Designing a minibinder against YafP

The target is the putative N-acetyltransferase YafP from Shewanella.

Target sequence: MISLADFFWLNCRNTHQHKAALTKFMENTANQSITPFSPQYASNVSLLVHECIQHIDHPRYTQAHLDAWSTAPRSARHWRQRLLRSQSWLLLNNDPSQPEVIGVINVETDFNHRGYIDSLYISPGKQRQGLAGKLYQTLEQWAITQGYHALSVDASYLSKGFFLKQGFQQVQPSYQITKGQVINGFYMKKDLT

Starting binder sequence: MIFQNMPEGAPGKEEILSIVRDVALEMEKEPDYWLNPDFHRRLRKLEKEIEKRFGVEVTLFLQ

All structures and binding effects here are computational predictions, with no experimental measurements behind them.

1. The binder bearing N5L is predicted to stick to the target far better than the starting design, and becomes the template for further swaps. In the binder's first strand, asparagine rests against target Q172, whereas leucine meets target S174 and Y187, whose ring suits a nonpolar neighbor. The backbone hydrogen bond to target I177 passes from binder M1 to I2, and binder F3 loses its own to target Y175. The strand appears to slip by one residue, so the gain may reflect new pairing as well as leucine's contacts.

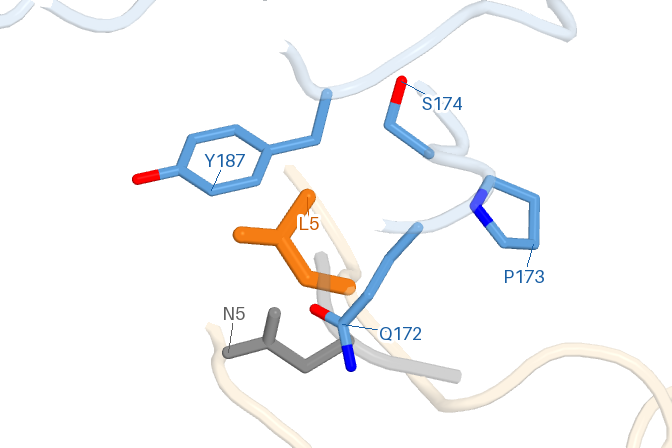
N5L with target Q172, P173, S174 and Y187, showing the old side chain in gray, the new one in orange and target residues in blue. These views use one predicted model apiece and draw its polar contacts as dashes; the text counts only contacts that most of the models share.

2. The model suggests that F3R leaves affinity higher than before, and this candidate becomes the template. Phenylalanine, also in the first strand, lies against target D154 and Q176. Arginine forms a salt bridge with D154 and both touches and hydrogen-bonds to target Y116. These contacts seem to outweigh the nearby positive charge of target R114.

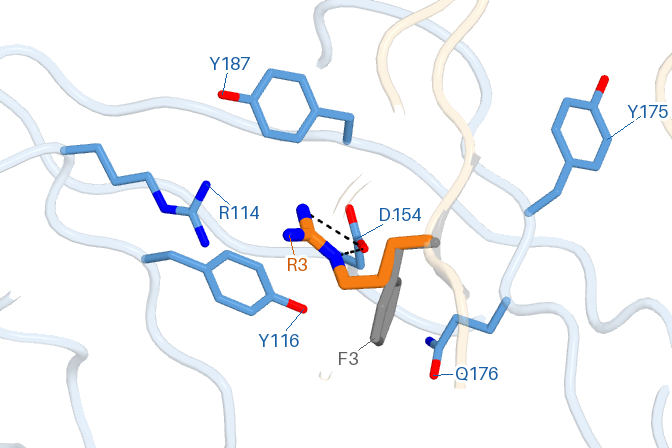
F3R with target R114, Y116, D154 and Q176.

3. Owing to I2M, the modelled complex weakens, so the template stands. Methionine keeps this strand position's backbone bond to target I177 and adds packing against it, while binder F61 loses touch with target R114. Isoleucine, branched close to the backbone, may be better at holding the strand extended.

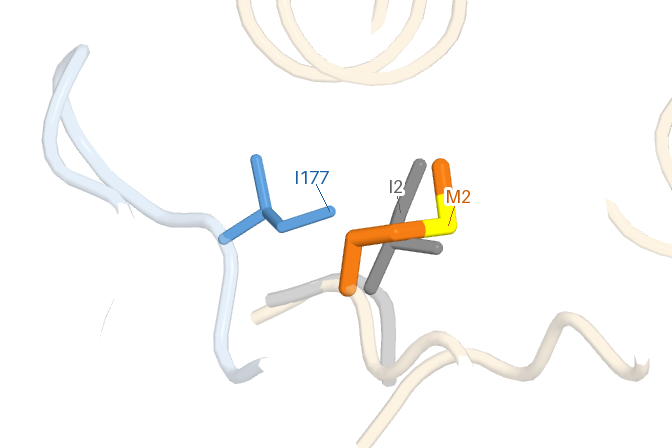
I2M with target I177.

4. Applied to the template, M6L is predicted to be binding-neutral, and is not kept. At the end of the first strand, methionine's contact with target Y175 gives way to a hydrogen bond from the binder backbone to target Q172. This and added contacts elsewhere may offset the loss.

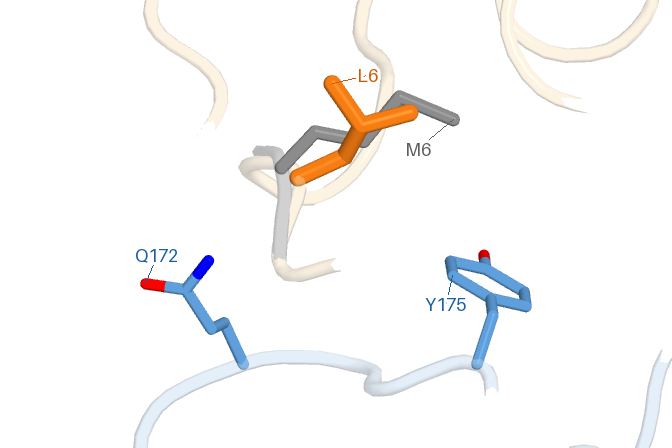
M6L with target Q172 and Y175.

5. The candidate bearing E28L is expected to hold the target far less well than the template. From the first helix, glutamate hydrogen-bonds to target T178 and to the backbone of target K179. Leucine still touches both residues, but its side chain cannot form these bonds, which probably accounts for the loss.

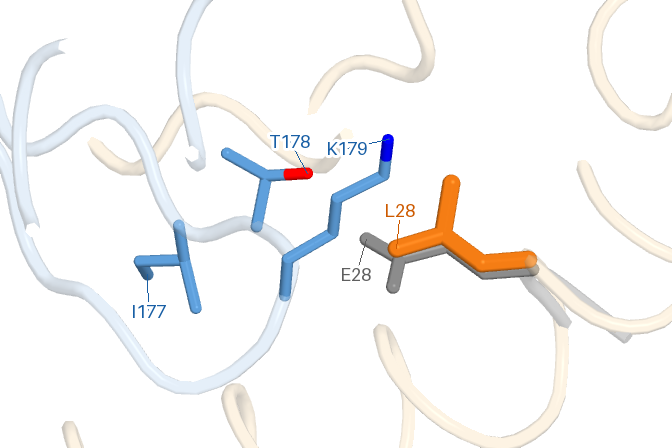
E28L with target I177, T178 and K179.

6. The model puts affinity far lower after K13D. Lysine, in the first helix, lies against target Y175; aspartate hardly reaches it, and the binder docks differently. Lysine's long, flexible chain plausibly suits the ring better than a short acid does, though the changed pose makes a single cause hard to assign.

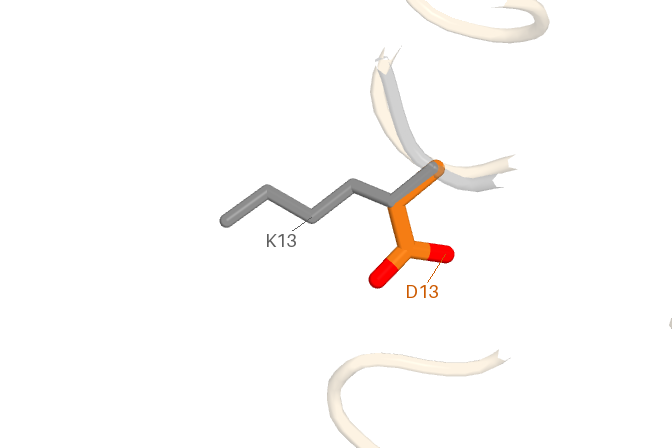
K13D with the old binder laid onto the new pose and no target residue near enough to draw.

7. With R3M, the predicted complex stays about as strong as before, and the template keeps arginine. Methionine gives up the salt bridge to target D154 and the hydrogen bond to target Y116, but nestles against both residues and target S174. A long, flexible side chain that reaches Y116 may therefore matter more than a positive charge.

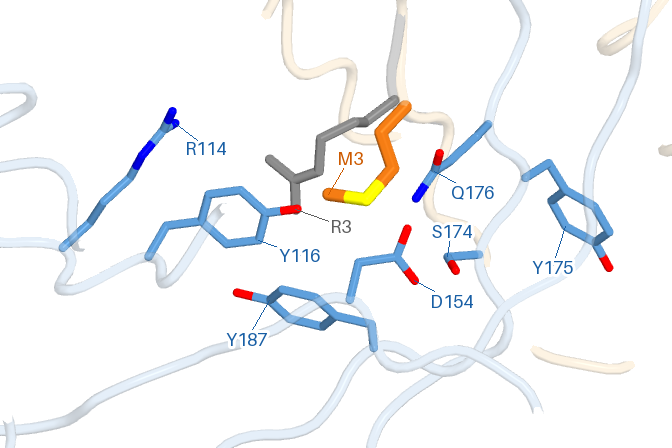
R3M with target R114, Y116, D154 and S174.

8. Applied to the template, M6F disfavors predicted binding. Phenylalanine retains methionine's contact with target Y175 and adds a backbone hydrogen bond with target P173. Binder Q4 stops resting against Y175, but that also happens with the neutral R3M, so the contacts leave the decline unexplained.

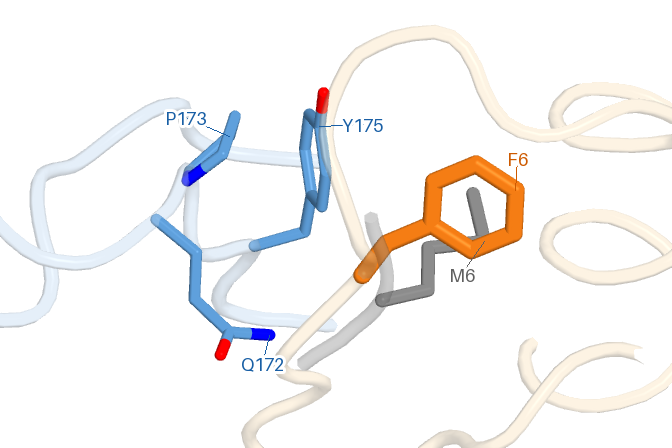
M6F with target Q172, P173 and Y175.

9. The binder bearing L25V is predicted to stick less well than the template. Leucine extends from the first helix to target K179, while valine only grazes target G180. Shorter reach is a likely cause, and valine is also less at home in a helix.

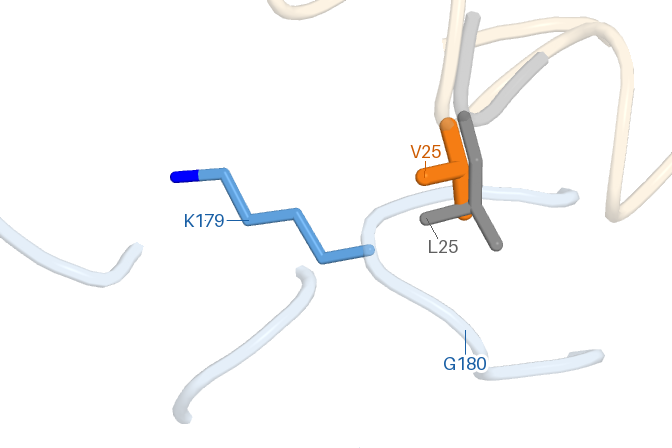
L25V with target K179 and G180.

10. The model suggests that H40F lowers affinity. Histidine, in the second helix, makes no lasting contact with the target, and phenylalanine merely brushes target F111. The new ring gains little, though the contacts do not show why it does worse.

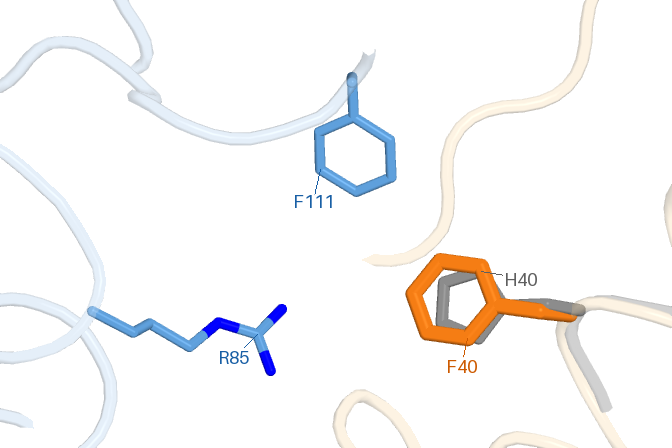
H40F with target R85 and F111.

11. Owing to R3D, the computed complex weakens greatly. Arginine's links to target Y116 and D154 disappear, and the binder adopts another pose in which aspartate only skims target Y157. Aspartate is probably too short to reach Y116 as arginine and methionine do, and its charge would be repelled by D154.

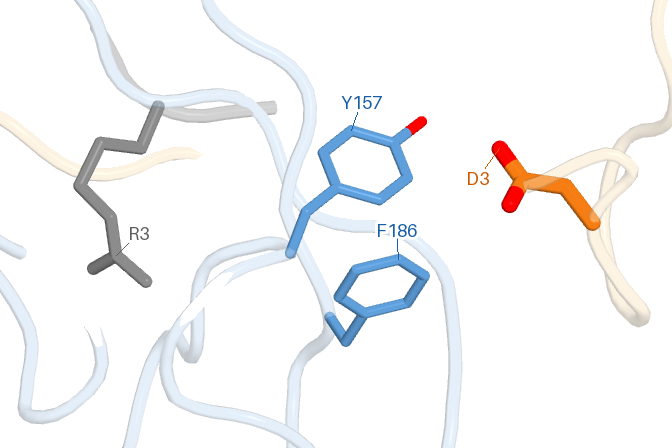
R3D with target Y157 and F186, the old binder laid onto the new pose.

12. In the template, I2L is predicted to work against binding. The backbone bond to target I177 survives, but packing is lost between binder R3 and target Y116, and between binder F61 and target R114. Like methionine, leucine lacks isoleucine's branch beside the backbone, supporting the idea that this position sets the strand's shape.

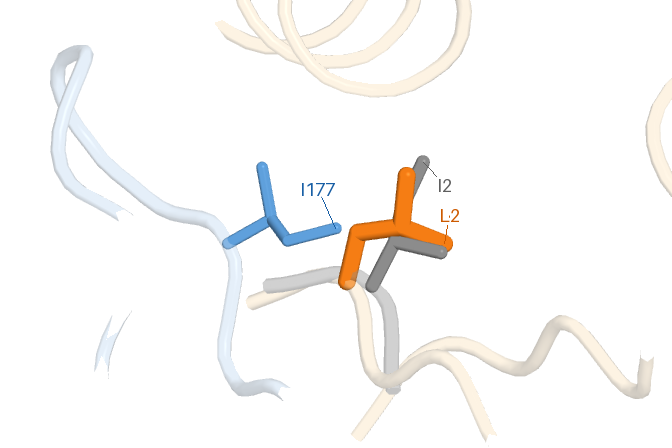
I2L with target I177.

13. The candidate bearing W34Y is expected to stick about as well as the template, and is not carried forward. Tryptophan in this binder loop leans on target H78, whereas tyrosine hydrogen-bonds to it. One interaction apparently substitutes for the other.

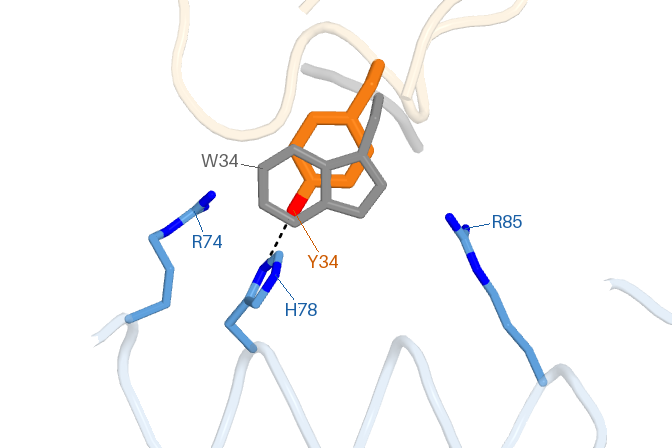
W34Y with target R74, H78 and R85.

14. According to the model, K13W leaves affinity lower than before. Lysine's contact with target Y175 is lost, and tryptophan finds no consistent partner, although binder W34 gains contacts with target Q81 and R82. Neither a bulky ring nor a short acid seems able to stand in for the slender lysine.

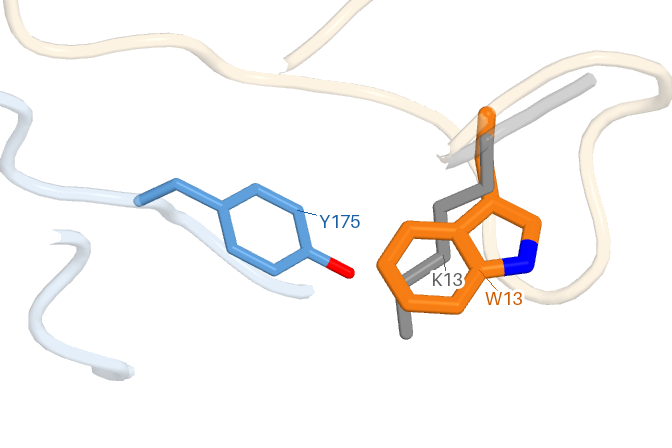
K13W with target Y175.

15. With V20F, the modelled complex weakens. Valine, in the first helix, sits against target I177, but phenylalanine scarcely meets it despite being larger. The space beside I177 probably suits a compact nonpolar side chain better than a ring.

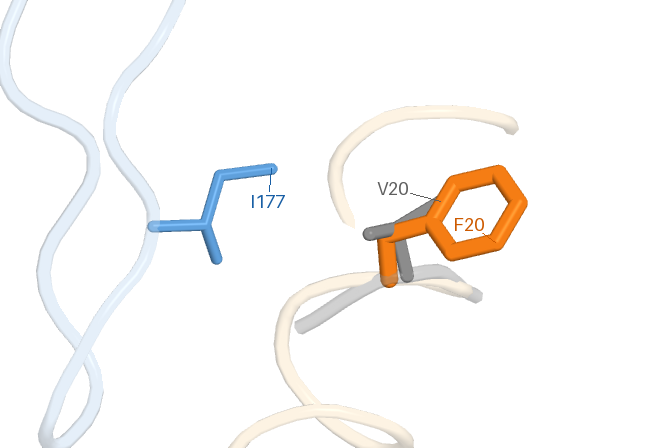
V20F with target I177.

16. Applied to the template, A24W strongly disfavors predicted binding. Alanine, in the first helix, has only a glancing contact with target I177, while tryptophan reaches target T178 and K179. Meanwhile binder L25 loses its contact with K179, and binder E28 its hydrogen bond to that residue's backbone. The large ring appears to displace interactions worth more than its own.

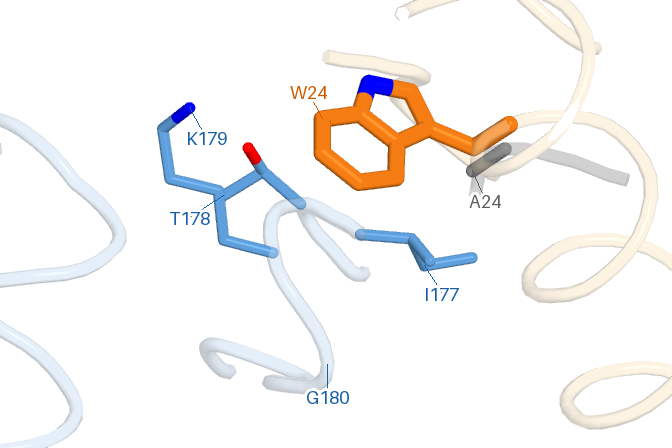
A24W with target I177, T178, K179 and G180.

17. The binder bearing L17F is predicted to stick better than the template, and takes its place. Both side chains reach from the first helix to target Y175 and V182, and binder A24 now settles against target I177. With the same partners before and after, phenylalanine probably helps by covering this nonpolar patch more fully.

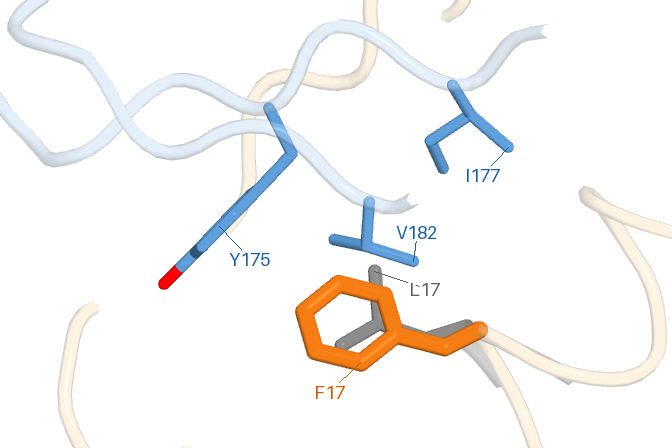
L17F with target Y175, I177 and V182.

18. The model suggests that A24S leaves affinity about where it was, so alanine stays. Serine preserves the contact with target I177 and adds a hydrogen bond to its backbone. It seems small enough to fit, but the bond may only repay the cost of stripping water from its hydroxyl.

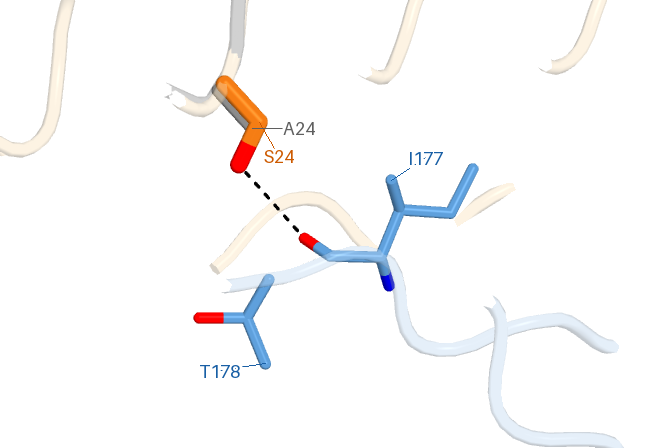
A24S with target I177 and T178.

The best design overall is candidate 17, which carries N5L, F3R and L17F. It is predicted to bind far better than the starting design, and its interface is modelled with confidence.

Final binder sequence: MIRQLMPEGAPGKEEIFSIVRDVALEMEKEPDYWLNPDFHRRLRKLEKEIEKRFGVEVTLFLQ

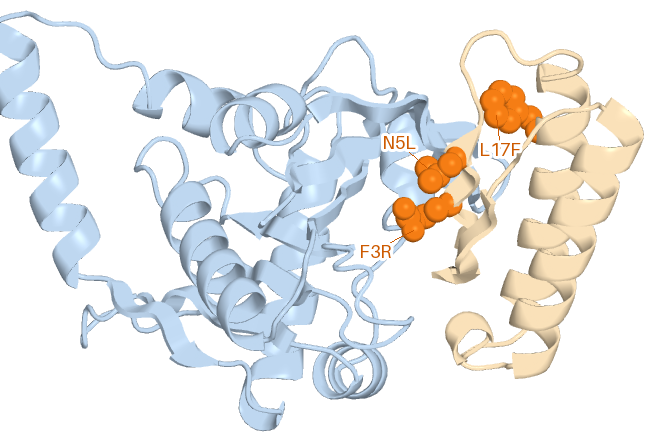
The whole final complex, with the target in pale blue, the binder in pale orange and the side chains that differ from the start as orange spheres.

The predictions favor a binder whose first strand pairs with the target's strand, with backbone bonds from binder I2 to target I177 and from binder Q4 to target Y175. Along the binder strand, they prefer isoleucine at 2, leucine at 5 against target S174 and Y187, and methionine or leucine at 6. Position 3 does best with a long side chain, arginine or methionine, that reaches target Y116 and D154.

In the binder's first helix, they favor phenylalanine at 17 against target Y175 and V182, and compact residues beside target I177: valine at 20 and alanine or serine at 24. Leucine at 25 reaches target K179, and glutamate at 28 supplies hydrogen bonds to target T178 and K179. Lysine is the best residue tried at 13, although it is not among the final design's contacts. Binder loop position 34 accepts tryptophan or tyrosine.

The largest predicted losses, and so the main things to avoid, come from aspartate at binder position 3 or 13, leucine at 28 and tryptophan at 24. Phenylalanine at 6, 20 or 40 is also unfavorable, so added nonpolar bulk is no general route to tighter predicted binding.